Residue replacements in an antibody Fv against an AlpA family phage regulatory protein

The starting design is an antibody Fv whose heavy chain (HC) and light chain (LC) sit against a largely helical surface of an AlpA family phage regulatory protein from an uncultured Caudovirales phage. Every structure and binding outcome here is computed, and none is measured.

Target sequence, possibly one domain of the protein: MSNSGRMSKSQIDWDMIDTYAELKGVSYWARRKWRQRNHVPHKWRIGLVWWSAGRISLKWFQDMDKQNQEEAA

Starting design: VH: EVQLVESGGGLMRPGGSLKLSCAASGFKFKYHLESWVRQTPEKRLEWVAYITYDGEDKYYADTEKGRFTISRDNAKNTLYLQLSSLKIEDTAMYYCVRNLADKGQKLYWGQGTSVTVSS VL: DIKMTQSPSSMYASLGERVTFTCKASQDVIGDLSWFQQRPGKSPKTLIYRASSLADGVPSRFSGSGSGQDYSLTISSLEYEDMGVYFCLQFADYTPTFGGGTKLELK

Predicted complex (target, then binder):
């Protein structure tokens, strides 16, 4: 299995984030930017943990932030 | 059918320890967040602790910090709460509570197990 | 922690009446608020989640509304089985916190 398994899991995670954000009234363009930039604003993170029943966890966000720091370096 | 069954409650003196258990059945979903919520004799509800499906994230209410330990054994489908240094104000019905990933913020509650701390 | 205030602590109403419960948060909870019913001798049951979404199996006479710090639960026409205590709960902070509850009694 090439990258399709990782992309499927990542797509499932982002689909959950997108659904939550849409229900909160976040615009399509803002949600698209979150995914493109691999960054979810801090405002939404705790609600996403509870919405996802822990699939999108605090560790998930820590890993996301660490990846962004490594790419900027 | 989701079923959560708590056990391990009892009558204790201050300073004592108990280990509560919550056996779960009927869950088929891979991802869930498990919690302990207690209800005082005055009927107030308090979130005590929670743990993510893989045990990577644990959180405790400030009033229980350092005295309680939440854990889970996924092979046995069982949630635990170790209560230590018990105080009279820990007297409560302790509920096992679970979120499932595809249900948003919908909670499933157990029947509760009673903990009484008195001198 | 976010403080959740429910008032009044108890109320009386007649069958068929419209009943409204209120819940105020000490800060914006961004609609991440649920309502629970606890019938006498029973565990709590979810009625409403995300401020206004009806949980599965809950009668349509229940509805939720609000935003920011102010939220309401409404029973459009009170029925006998609606007796119990109603709690709000926020999921906008690391520690979810409950309101103190409002006990509903029939006249």
């Amino acid at each position: 299995m090439s990258n399709s398994g990782r992309m499927s899991k990542s797509q499932i995670d982002w689909d959950m984030i997108d659904t939550y954000a849409e229900l909160k009234g976040v615009s399509y363009w803002a949600r698209r930017k979150w995914r493109q930039r691999n960054h979810v604003p801090h405002k939404w993170r705790i609600g996403l943990v509870w919405w996802s029943a822990g699939r999108i966890s605090l560790k998930w966000f820590q890993d996301m932030d660490k990846q962004n720091q490594e790419e900027a370096a | 059918e989701v079923q959560l069954v708590e056990s391990g409650g009892g009558l204790m003196r201050p300073g004592g320890s108990l280990k509560l258990s919550c056996a779960a059945s009927g869950f088929k979903f891979k991802y869930h967040l498990e919690s302990w919520v207690r209800q005082t004799p005055e009927k107030r509800l308090e979130w005590v602790a929670y743990i993510t499906y893989d045990g990577e994230d644990k959180y405790y209410a400030d009033t229980e910090k350092g005295r309680f330990t939440i854990s889970r054994d996924n092979a046995k489908n069982t949630l635990y709460l170790q209560l230590s240094s018990l105080k009279i104000e820990d007297t409560a019905m302790y509920y096992c509570v679970r979120n499932l990933a595809d249900k948003g913020q919908k909670l499933y509650w157990g029947q509760g197990t009673s903990v009484t701390v008195s001198s | 922690d976010i403080k959740m205030t429910q008032s009044p602590s108890s109320m009386y109403a007649s069958l068929g009446e419209r009943v409204t419960f209120t819940c105020k948060a000490s800060q914006d909870v961004i609609g991440d608020l649920s309502w629970f019913q606890q019938r006498p001798g029973k565990s709590p049951k979810t009625l409403i989640y995300r401020a206004s979404s009806l949980a599965d199996g809950v009668p349509s006479r229940f509805s939720g509304s609000g935003s920011g710090q102010d939220y309401s639960l409404t029973i459009s026409s009170l029925e006998y089985e609606d007796m119990g205590v109603y709690f709000c709960l926020q999921f906008a902070d690391y520690t979810p916190t409950f309101g103190g509850g409002t006990k509903l009694e029939l006249k």

Numbering runs sequentially along each chain, and binder residues are labelled HC or LC. Target Trp50 is surrounded by HC Trp47, Tyr50, Leu33 and Gln105 and by LC Phe91 and Pro96. On one side, the HC meets the target loop from Ala53 to Arg55. On the other, CDR-L1 meets target Tyr20, Lys24 and Trp44. Each round is compared with the parent sequence, the best design up to that point.

Round 1. Q: HC Leu33, in CDR-H1, packs against target Trp50 and Ala53 and shares a backbone hydrogen bond with Ala53. LC Tyr94, in CDR-L3, rests on target Ile46 and Leu58. Is predicted binding preserved, improved or reduced following HC Leu33Phe/LC Tyr94Arg?
A: Preserved, and the parent sequence stays. HC Phe33 extends its reach to target Val49 and Gly54 but lacks the backbone bond. LC Arg94 only grazes its hydrophobic neighbours, and LC Arg50 leaves target Leu23. The gains and losses may cancel.

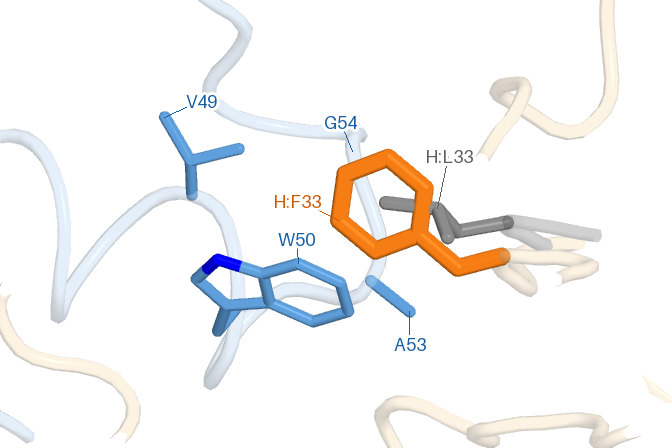
HC Leu33Phe beside target Val49, Trp50, Ala53 and Gly54, with the old side chain gray, the new one orange and the target's residues blue. The close-ups each come from a single predicted structure, whose polar contacts are dashed; the text follows the consensus of the predictions, so the two can differ.

Round 2. Q: HC Tyr31, in CDR-H1, lies against target Arg55 and hydrogen-bonds to it, while LC Ala92, in CDR-L3, brushes target Ile46. Is HC Tyr31Val/LC Ala92Ser expected to hurt binding?
A: No, the prediction is essentially neutral. HC Val31 keeps the packing without the hydrogen bond, and LC Ser92 remains peripheral. That bond seems to contribute little.

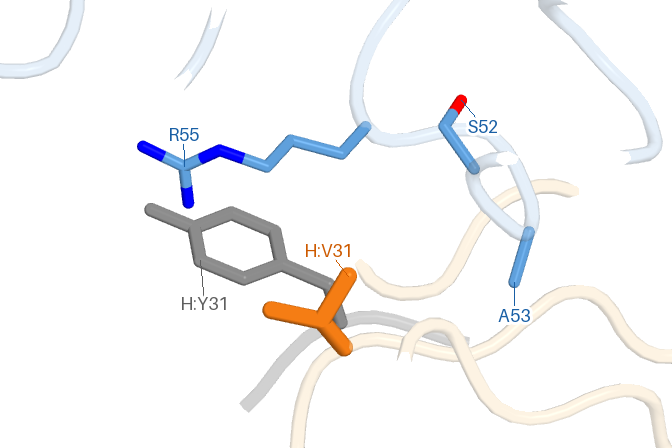
HC Tyr31Val with target Ser52, Ala53 and Arg55.

Round 3. Q: HC Leu33 sits on target Trp50 and Ala53, and LC Tyr94 on target Ile46 and Leu58. Is it correct to say that HC Leu33Glu/LC Tyr94Arg outperforms the parent sequence in predicted binding?
A: Incorrect; it underperforms by a wide margin, and no reliable pose emerges. This variant differs from that of round 1 only at HC position 33, which implicates the glutamate. Burying a carboxylate against a nonpolar patch probably costs too much in lost hydration.

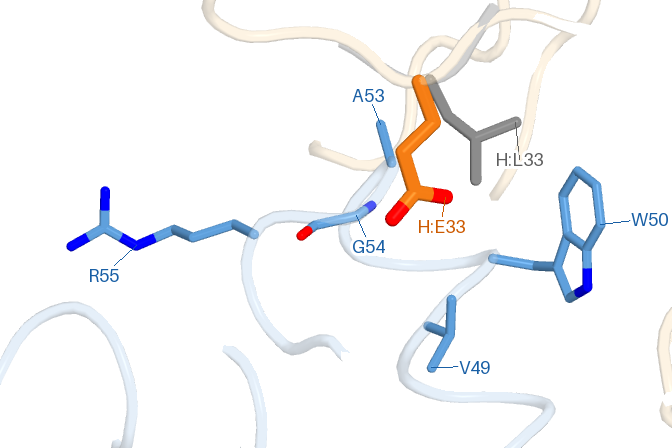
HC Leu33Glu, laid onto the parent's pose, with target Val49 through Trp50 and Ala53 through Arg55.

Round 4. Q: HC Asp57, in CDR-H2, hydrogen-bonds to the backbone of target Lys59, and HC Asn99, in CDR-H3, contacts target Ala53. True or false: HC Asp57Glu/Asn99Pro changes predicted binding very little.
A: True. The longer HC Glu57 bonds to target Ser57 and the backbone of Leu58 and Lys59, and also packs against Lys59. HC Pro99 still meets target Ala53. However, HC Tyr31 loses hold of target Arg55, which may offset the additions.

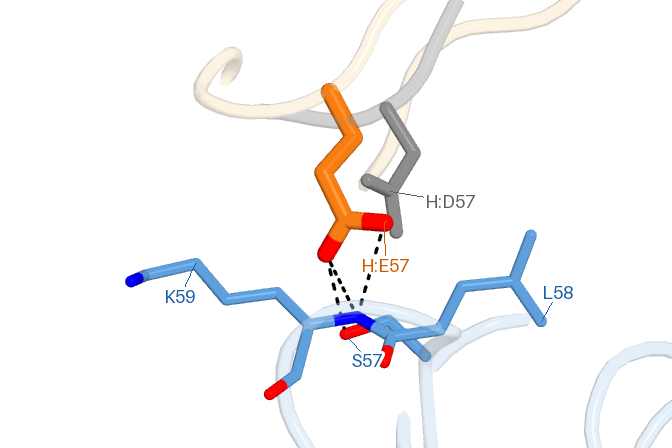
HC Asp57Glu with target Ser57, Leu58 and Lys59.

Round 5. Q: HC Gly104, in CDR-H3, skims target Trp50 and Trp51, while LC Phe91, in CDR-L3, presses on target Trp50. Does HC Gly104Ser/LC Phe91Leu preserve, improve or reduce modelled binding?
A: It preserves it, so neither replacement is kept. LC Leu91 still packs against target Trp50, and HC Ser104 just reaches target Trp51. HC Lys103 and Gln105 settle on target Trp51 and HC Tyr53 on target Arg55, while LC Arg50 leaves target Leu23. The added contacts bring no net advantage.

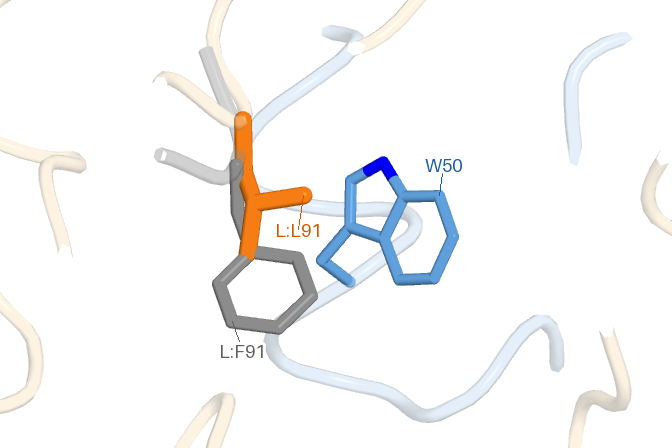
LC Phe91Leu with target Trp50.

Round 6. Q: HC Glu56, in CDR-H2, makes only glancing contact with target Lys59. Before HC Glu56Phe goes on an order sheet, is it predicted to hurt binding?
A: No, it is essentially neutral. The ring finds no lasting partner on the target, and the glutamate was probably too distant to form a useful charge pair.

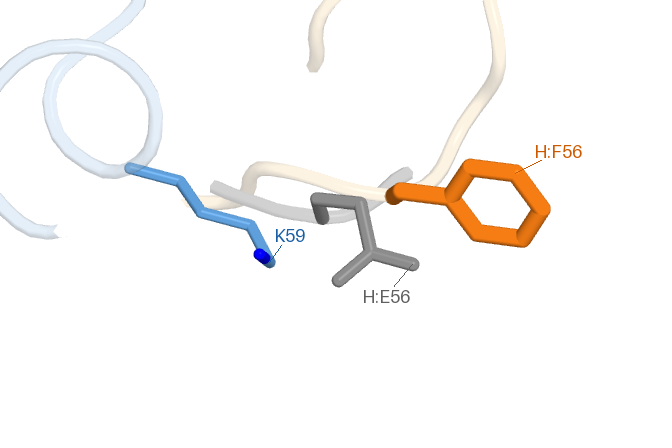
HC Glu56Phe with target Lys59.

Round 7. Q: HC Tyr31 offers target Arg55 a ring to lie against and a hydrogen bond. Is it correct that HC Tyr31Arg outperforms the parent sequence in computed binding?
A: Incorrect; performance is on par. The replacement puts a positive charge near target Arg55 with no evident penalty. Flexible side chains at an exposed edge can plausibly avoid each other. As with valine, the tyrosine appears dispensable.

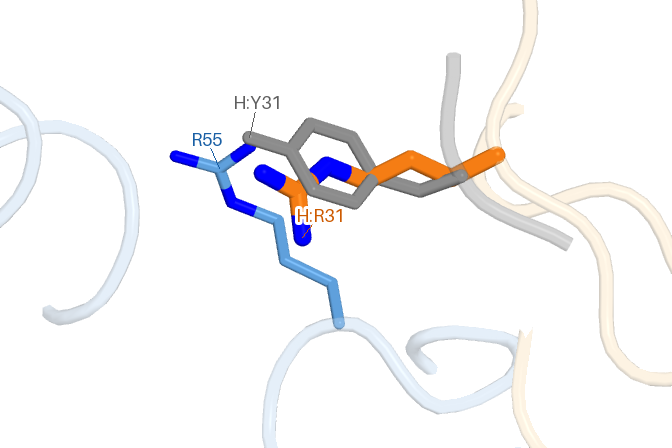
HC Tyr31Arg with target Arg55.

Round 8. Q: HC Glu56 lies at the fringe of the interface, near target Lys59. True or false: HC Glu56Asn has very little effect on expected binding.
A: True. HC Asn56 makes no persistent target contact. An acid, an aromatic ring and an amide all fare alike here, suggesting that the position mostly faces solvent.

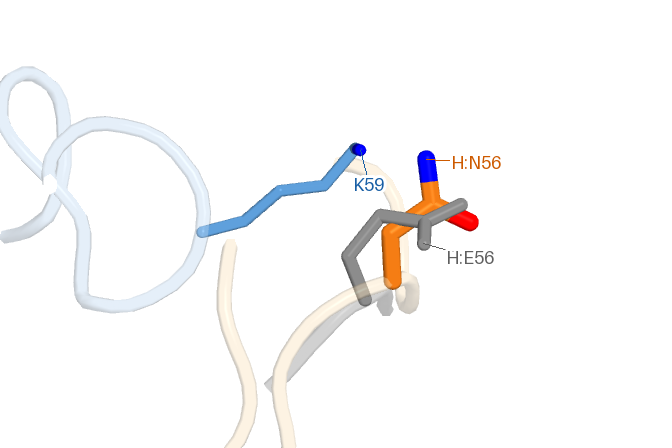
HC Glu56Asn with target Lys59.

Round 9. Q: LC Asp32, in CDR-L1, forms a salt bridge with target Lys24 and both packs against and hydrogen-bonds to target Tyr20. LC Pro96, in CDR-L3, touches target Trp50. Is predicted binding preserved, improved or reduced following LC Asp32Phe/Pro96Leu?
A: Sharply reduced, with no dependable pose. Phenylalanine cannot reproduce the aspartate's polar bonds, and leucine may alter the loop beside target Trp50. Either replacement, or both, could be responsible.

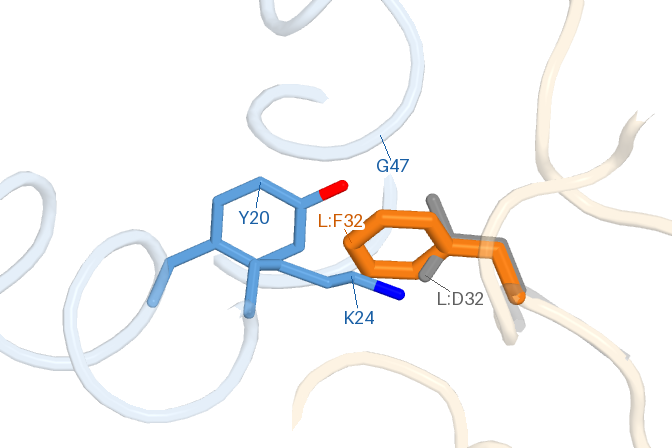
LC Asp32Phe, placed on the parent's pose, with target Tyr20, Lys24 and Gly47.

Round 10. Q: LC Gly31, in CDR-L1, only brushes target Lys24. Does the model expect LC Gly31Ala to hurt binding?
A: No, it is essentially neutral. The contact with target Lys24 stays marginal, so there seems to be room for a methyl group but little for it to do.

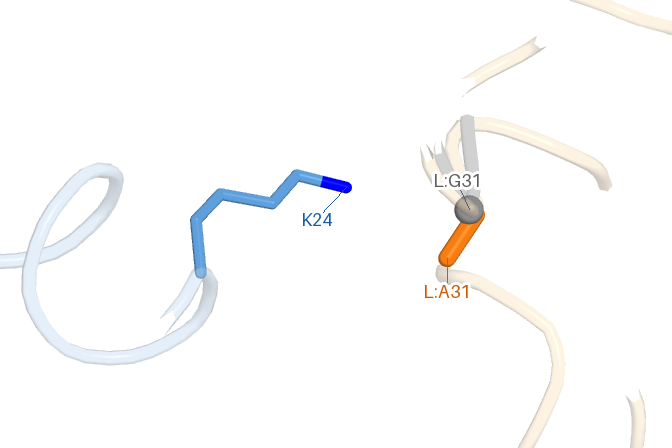
LC Gly31Ala with target Lys24.

Round 11. Q: HC Gly104 lies just within reach of target Trp50 and Trp51, and LC Asp32 bonds to target Tyr20 and Lys24. Is it correct to say that HC Gly104Trp/LC Asp32Ile beats the parent sequence in predicted binding?
A: Incorrect; it falls far behind, and the model cannot place it with confidence. A nonpolar residue again replaces LC Asp32, but the bulky HC Trp104 could also crowd the target's tryptophans. The two effects cannot be separated.

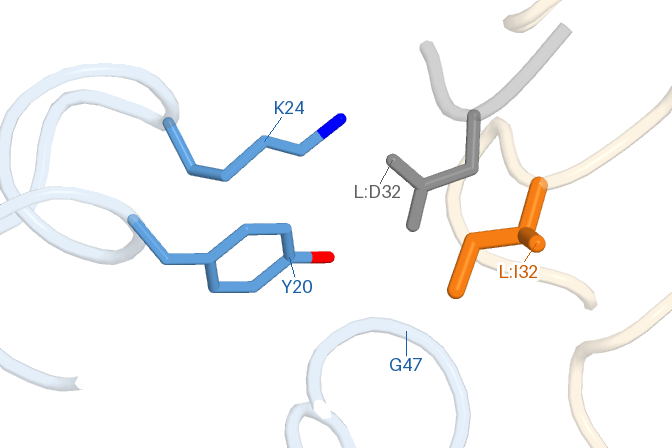
LC Asp32Ile with target Tyr20, Lys24 and Gly47.

Round 12. Q: LC Gly31 has only a faint contact with target Lys24. True or false: compared with the parent sequence, LC Gly31Lys changes modelled binding very little.
A: True. LC Lys31 hydrogen-bonds to target Lys24 through its backbone, and HC Thr52 gains contact with target Gly54. The new side chain probably points away, which would explain why lysine is tolerated as readily as alanine.

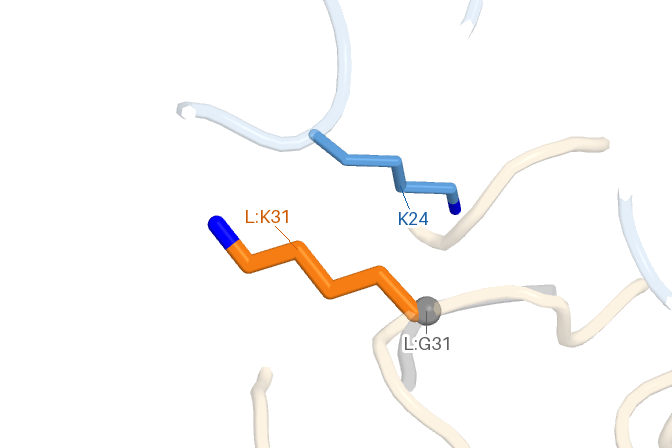
LC Gly31Lys with target Lys24.

Round 13. Q: LC Asp32 pairs its charge with target Lys24 and hydrogen-bonds to target Tyr20. Is computed binding preserved, improved or reduced following LC Asp32Asn?
A: Reduced, and the pose becomes uncertain. Asparagine keeps the size and polarity of aspartate but lacks its charge, so the salt bridge probably matters. This also fits the larger losses in rounds 9 and 11, where nonpolar residues take this position.

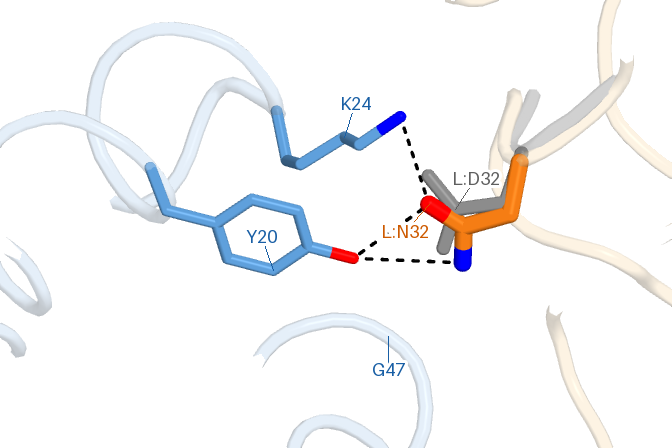
LC Asp32Asn with target Tyr20, Lys24 and Gly47.

Round 14. Q: HC Leu33 packs against target Trp50 and Ala53, with a backbone bond to the latter. Is HC Leu33Phe alone predicted to hurt binding?
A: No, it is essentially neutral. As in round 1, the ring also covers target Val49 and Gly54, while the backbone bond and the contact between LC Arg50 and target Leu23 disappear. The similar outcome suggests that LC Tyr94Arg makes little difference in that round.

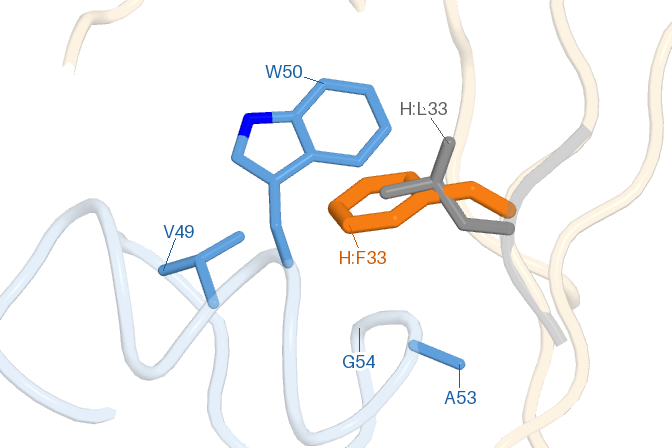
HC Leu33Phe with target Val49, Trp50, Ala53 and Gly54.

Round 15. Q: LC Phe91 is part of the wall around target Trp50. Is it correct that LC Phe91Leu alone outperforms the parent sequence in predicted binding?
A: Correct; it outperforms it and becomes the new parent sequence. LC Leu91 keeps the contact with target Trp50, and HC Gln105 gains a hydrogen bond to the backbone of target Gly47, although LC Arg50 leaves target Leu23. The smaller side chain may let the target helix seat more closely. Round 5 shows no such gain, so HC Ser104 may cancel it there.

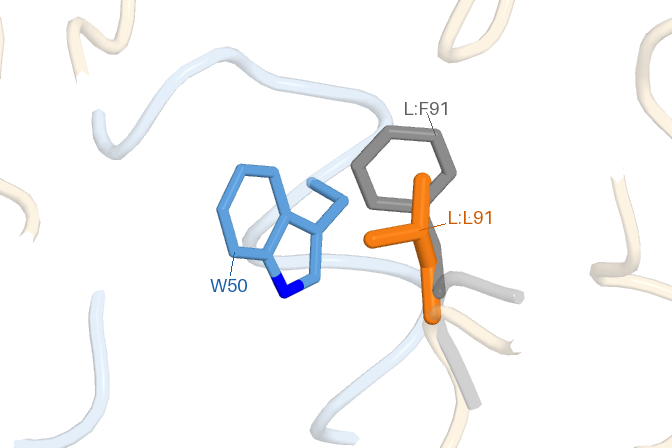
LC Phe91Leu with target Trp50.

Round 16. Q: HC Tyr50, in CDR-H2, packs against target Trp50. True or false: HC Tyr50Arg changes expected binding very little.
A: False; predicted binding deteriorates greatly. HC Arg50 still contacts target Trp50, so the contacts alone do not explain the drop. A likely cause is that a flexible, charged side chain replaces a flat ring in hydrophobic surroundings.

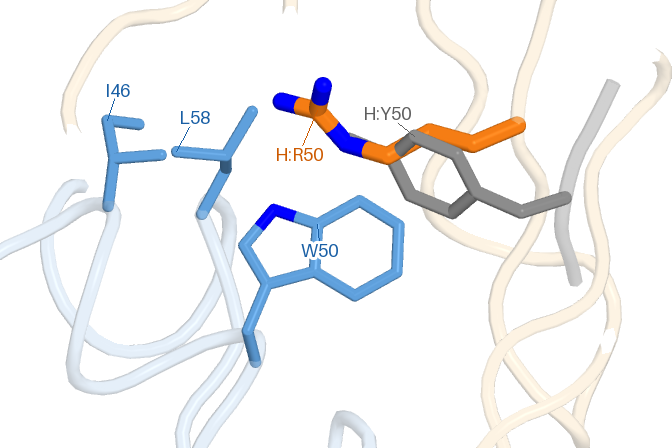
HC Tyr50Arg with target Ile46, Trp50 and Leu58.

Round 17. Q: In the current parent sequence, HC Leu33 rests on target Trp50 and Ala53, and HC Tyr53, in CDR-H2, grazes target Gly54. Does HC Leu33Phe/Tyr53Pro preserve, improve or reduce predicted binding?
A: It reduces it greatly. HC Phe33 adds target Val49 and Gly54 and a backbone bond to Ala53, HC Pro53 meets target Gly54, and HC Tyr59 reaches target Leu58. Meanwhile, HC Tyr31 stops packing against target Arg55, and HC Asp57 loses the bond it has with target Ser57 in this parent. HC Leu33Phe is neutral in the earlier parent, so proline distorting CDR-H2 is the likelier cause, though it is not tested alone.

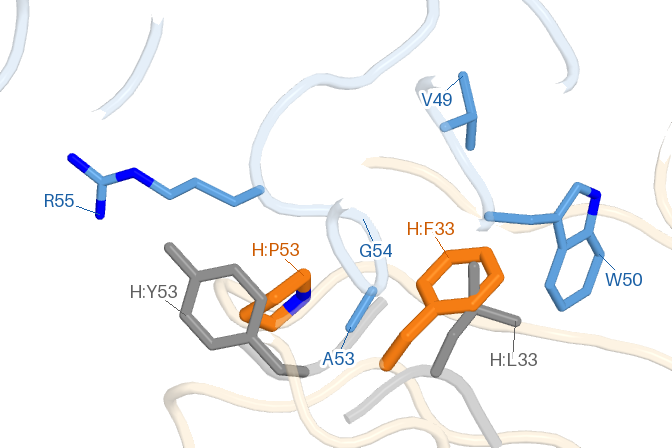
HC Leu33Phe/Tyr53Pro with target Val49, Trp50, Ala53, Gly54 and Arg55.

Round 18. Q: HC Leu33 contacts target Trp50 and Ala53, while HC Leu100, in CDR-H3, has no stable target contact. Is HC Leu33Ile/Leu100Asp expected to hurt binding?
A: No, it is predicted to help, and both replacements are carried forward. HC Ile33 packs against target Val49, Trp50, Ala53 and Gly54, and HC Asp100 lightly touches target Ala53. Phenylalanine reaches the same residues without benefit, so coverage alone is not the explanation. Isoleucine may fit better, or aspartate may suit the loop, and neither can be credited separately.

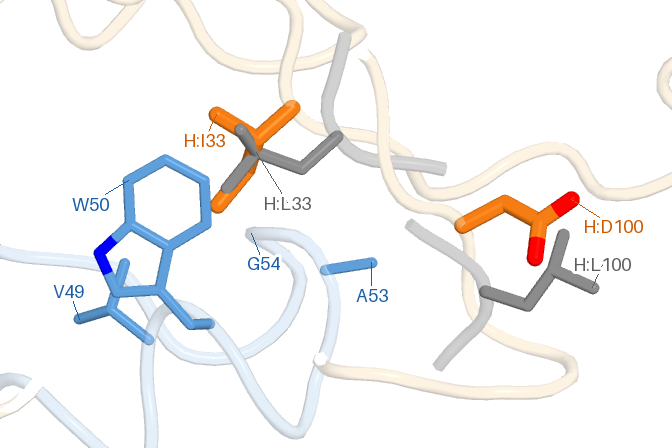
HC Leu33Ile/Leu100Asp with target Val49, Trp50, Ala53 and Gly54.

The best design overall carries HC Leu33Ile/Leu100Asp and LC Phe91Leu. Its predicted binding is far better than that of the starting design, and its interface is modelled with moderate confidence.

Final design: VH: EVQLVESGGGLMRPGGSLKLSCAASGFKFKYHIESWVRQTPEKRLEWVAYITYDGEDKYYADTEKGRFTISRDNAKNTLYLQLSSLKIEDTAMYYCVRNDADKGQKLYWGQGTSVTVSS VL: DIKMTQSPSSMYASLGERVTFTCKASQDVIGDLSWFQQRPGKSPKTLIYRASSLADGVPSRFSGSGSGQDYSLTISSLEYEDMGVYFCLQLADYTPTFGGGTKLELK

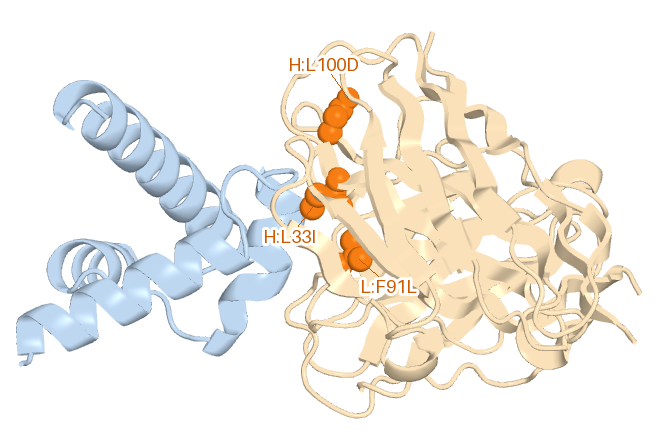
The whole final complex, with the target pale blue, the binder pale orange and the side chains that differ from the start as orange spheres.

The predictions favor a mostly hydrophobic pocket around target Trp50, built from HC Ile33, Trp47 and Tyr50 and LC Leu91 and Pro96. HC Asn99 and Gln105 complete it, and the glutamine also bonds to the backbone of target Gly47. HC position 50 suits its aromatic ring, LC position 91 does better with leucine than phenylalanine, and HC position 33 suits a nonpolar side chain, with isoleucine alongside HC Asp100 the best combination seen. The predictions also favor a negative charge at LC position 32, facing target Tyr20 and Lys24.

The edges are more forgiving: HC positions 31 and 56 and LC position 31 accept quite different side chains with little predicted change. The replacements to avoid are glutamate at HC position 33, arginine at HC position 50 and loss of the LC Asp32 charge. HC Pro53, HC Trp104 and LC Leu96 deserve caution, although each appears only alongside another replacement.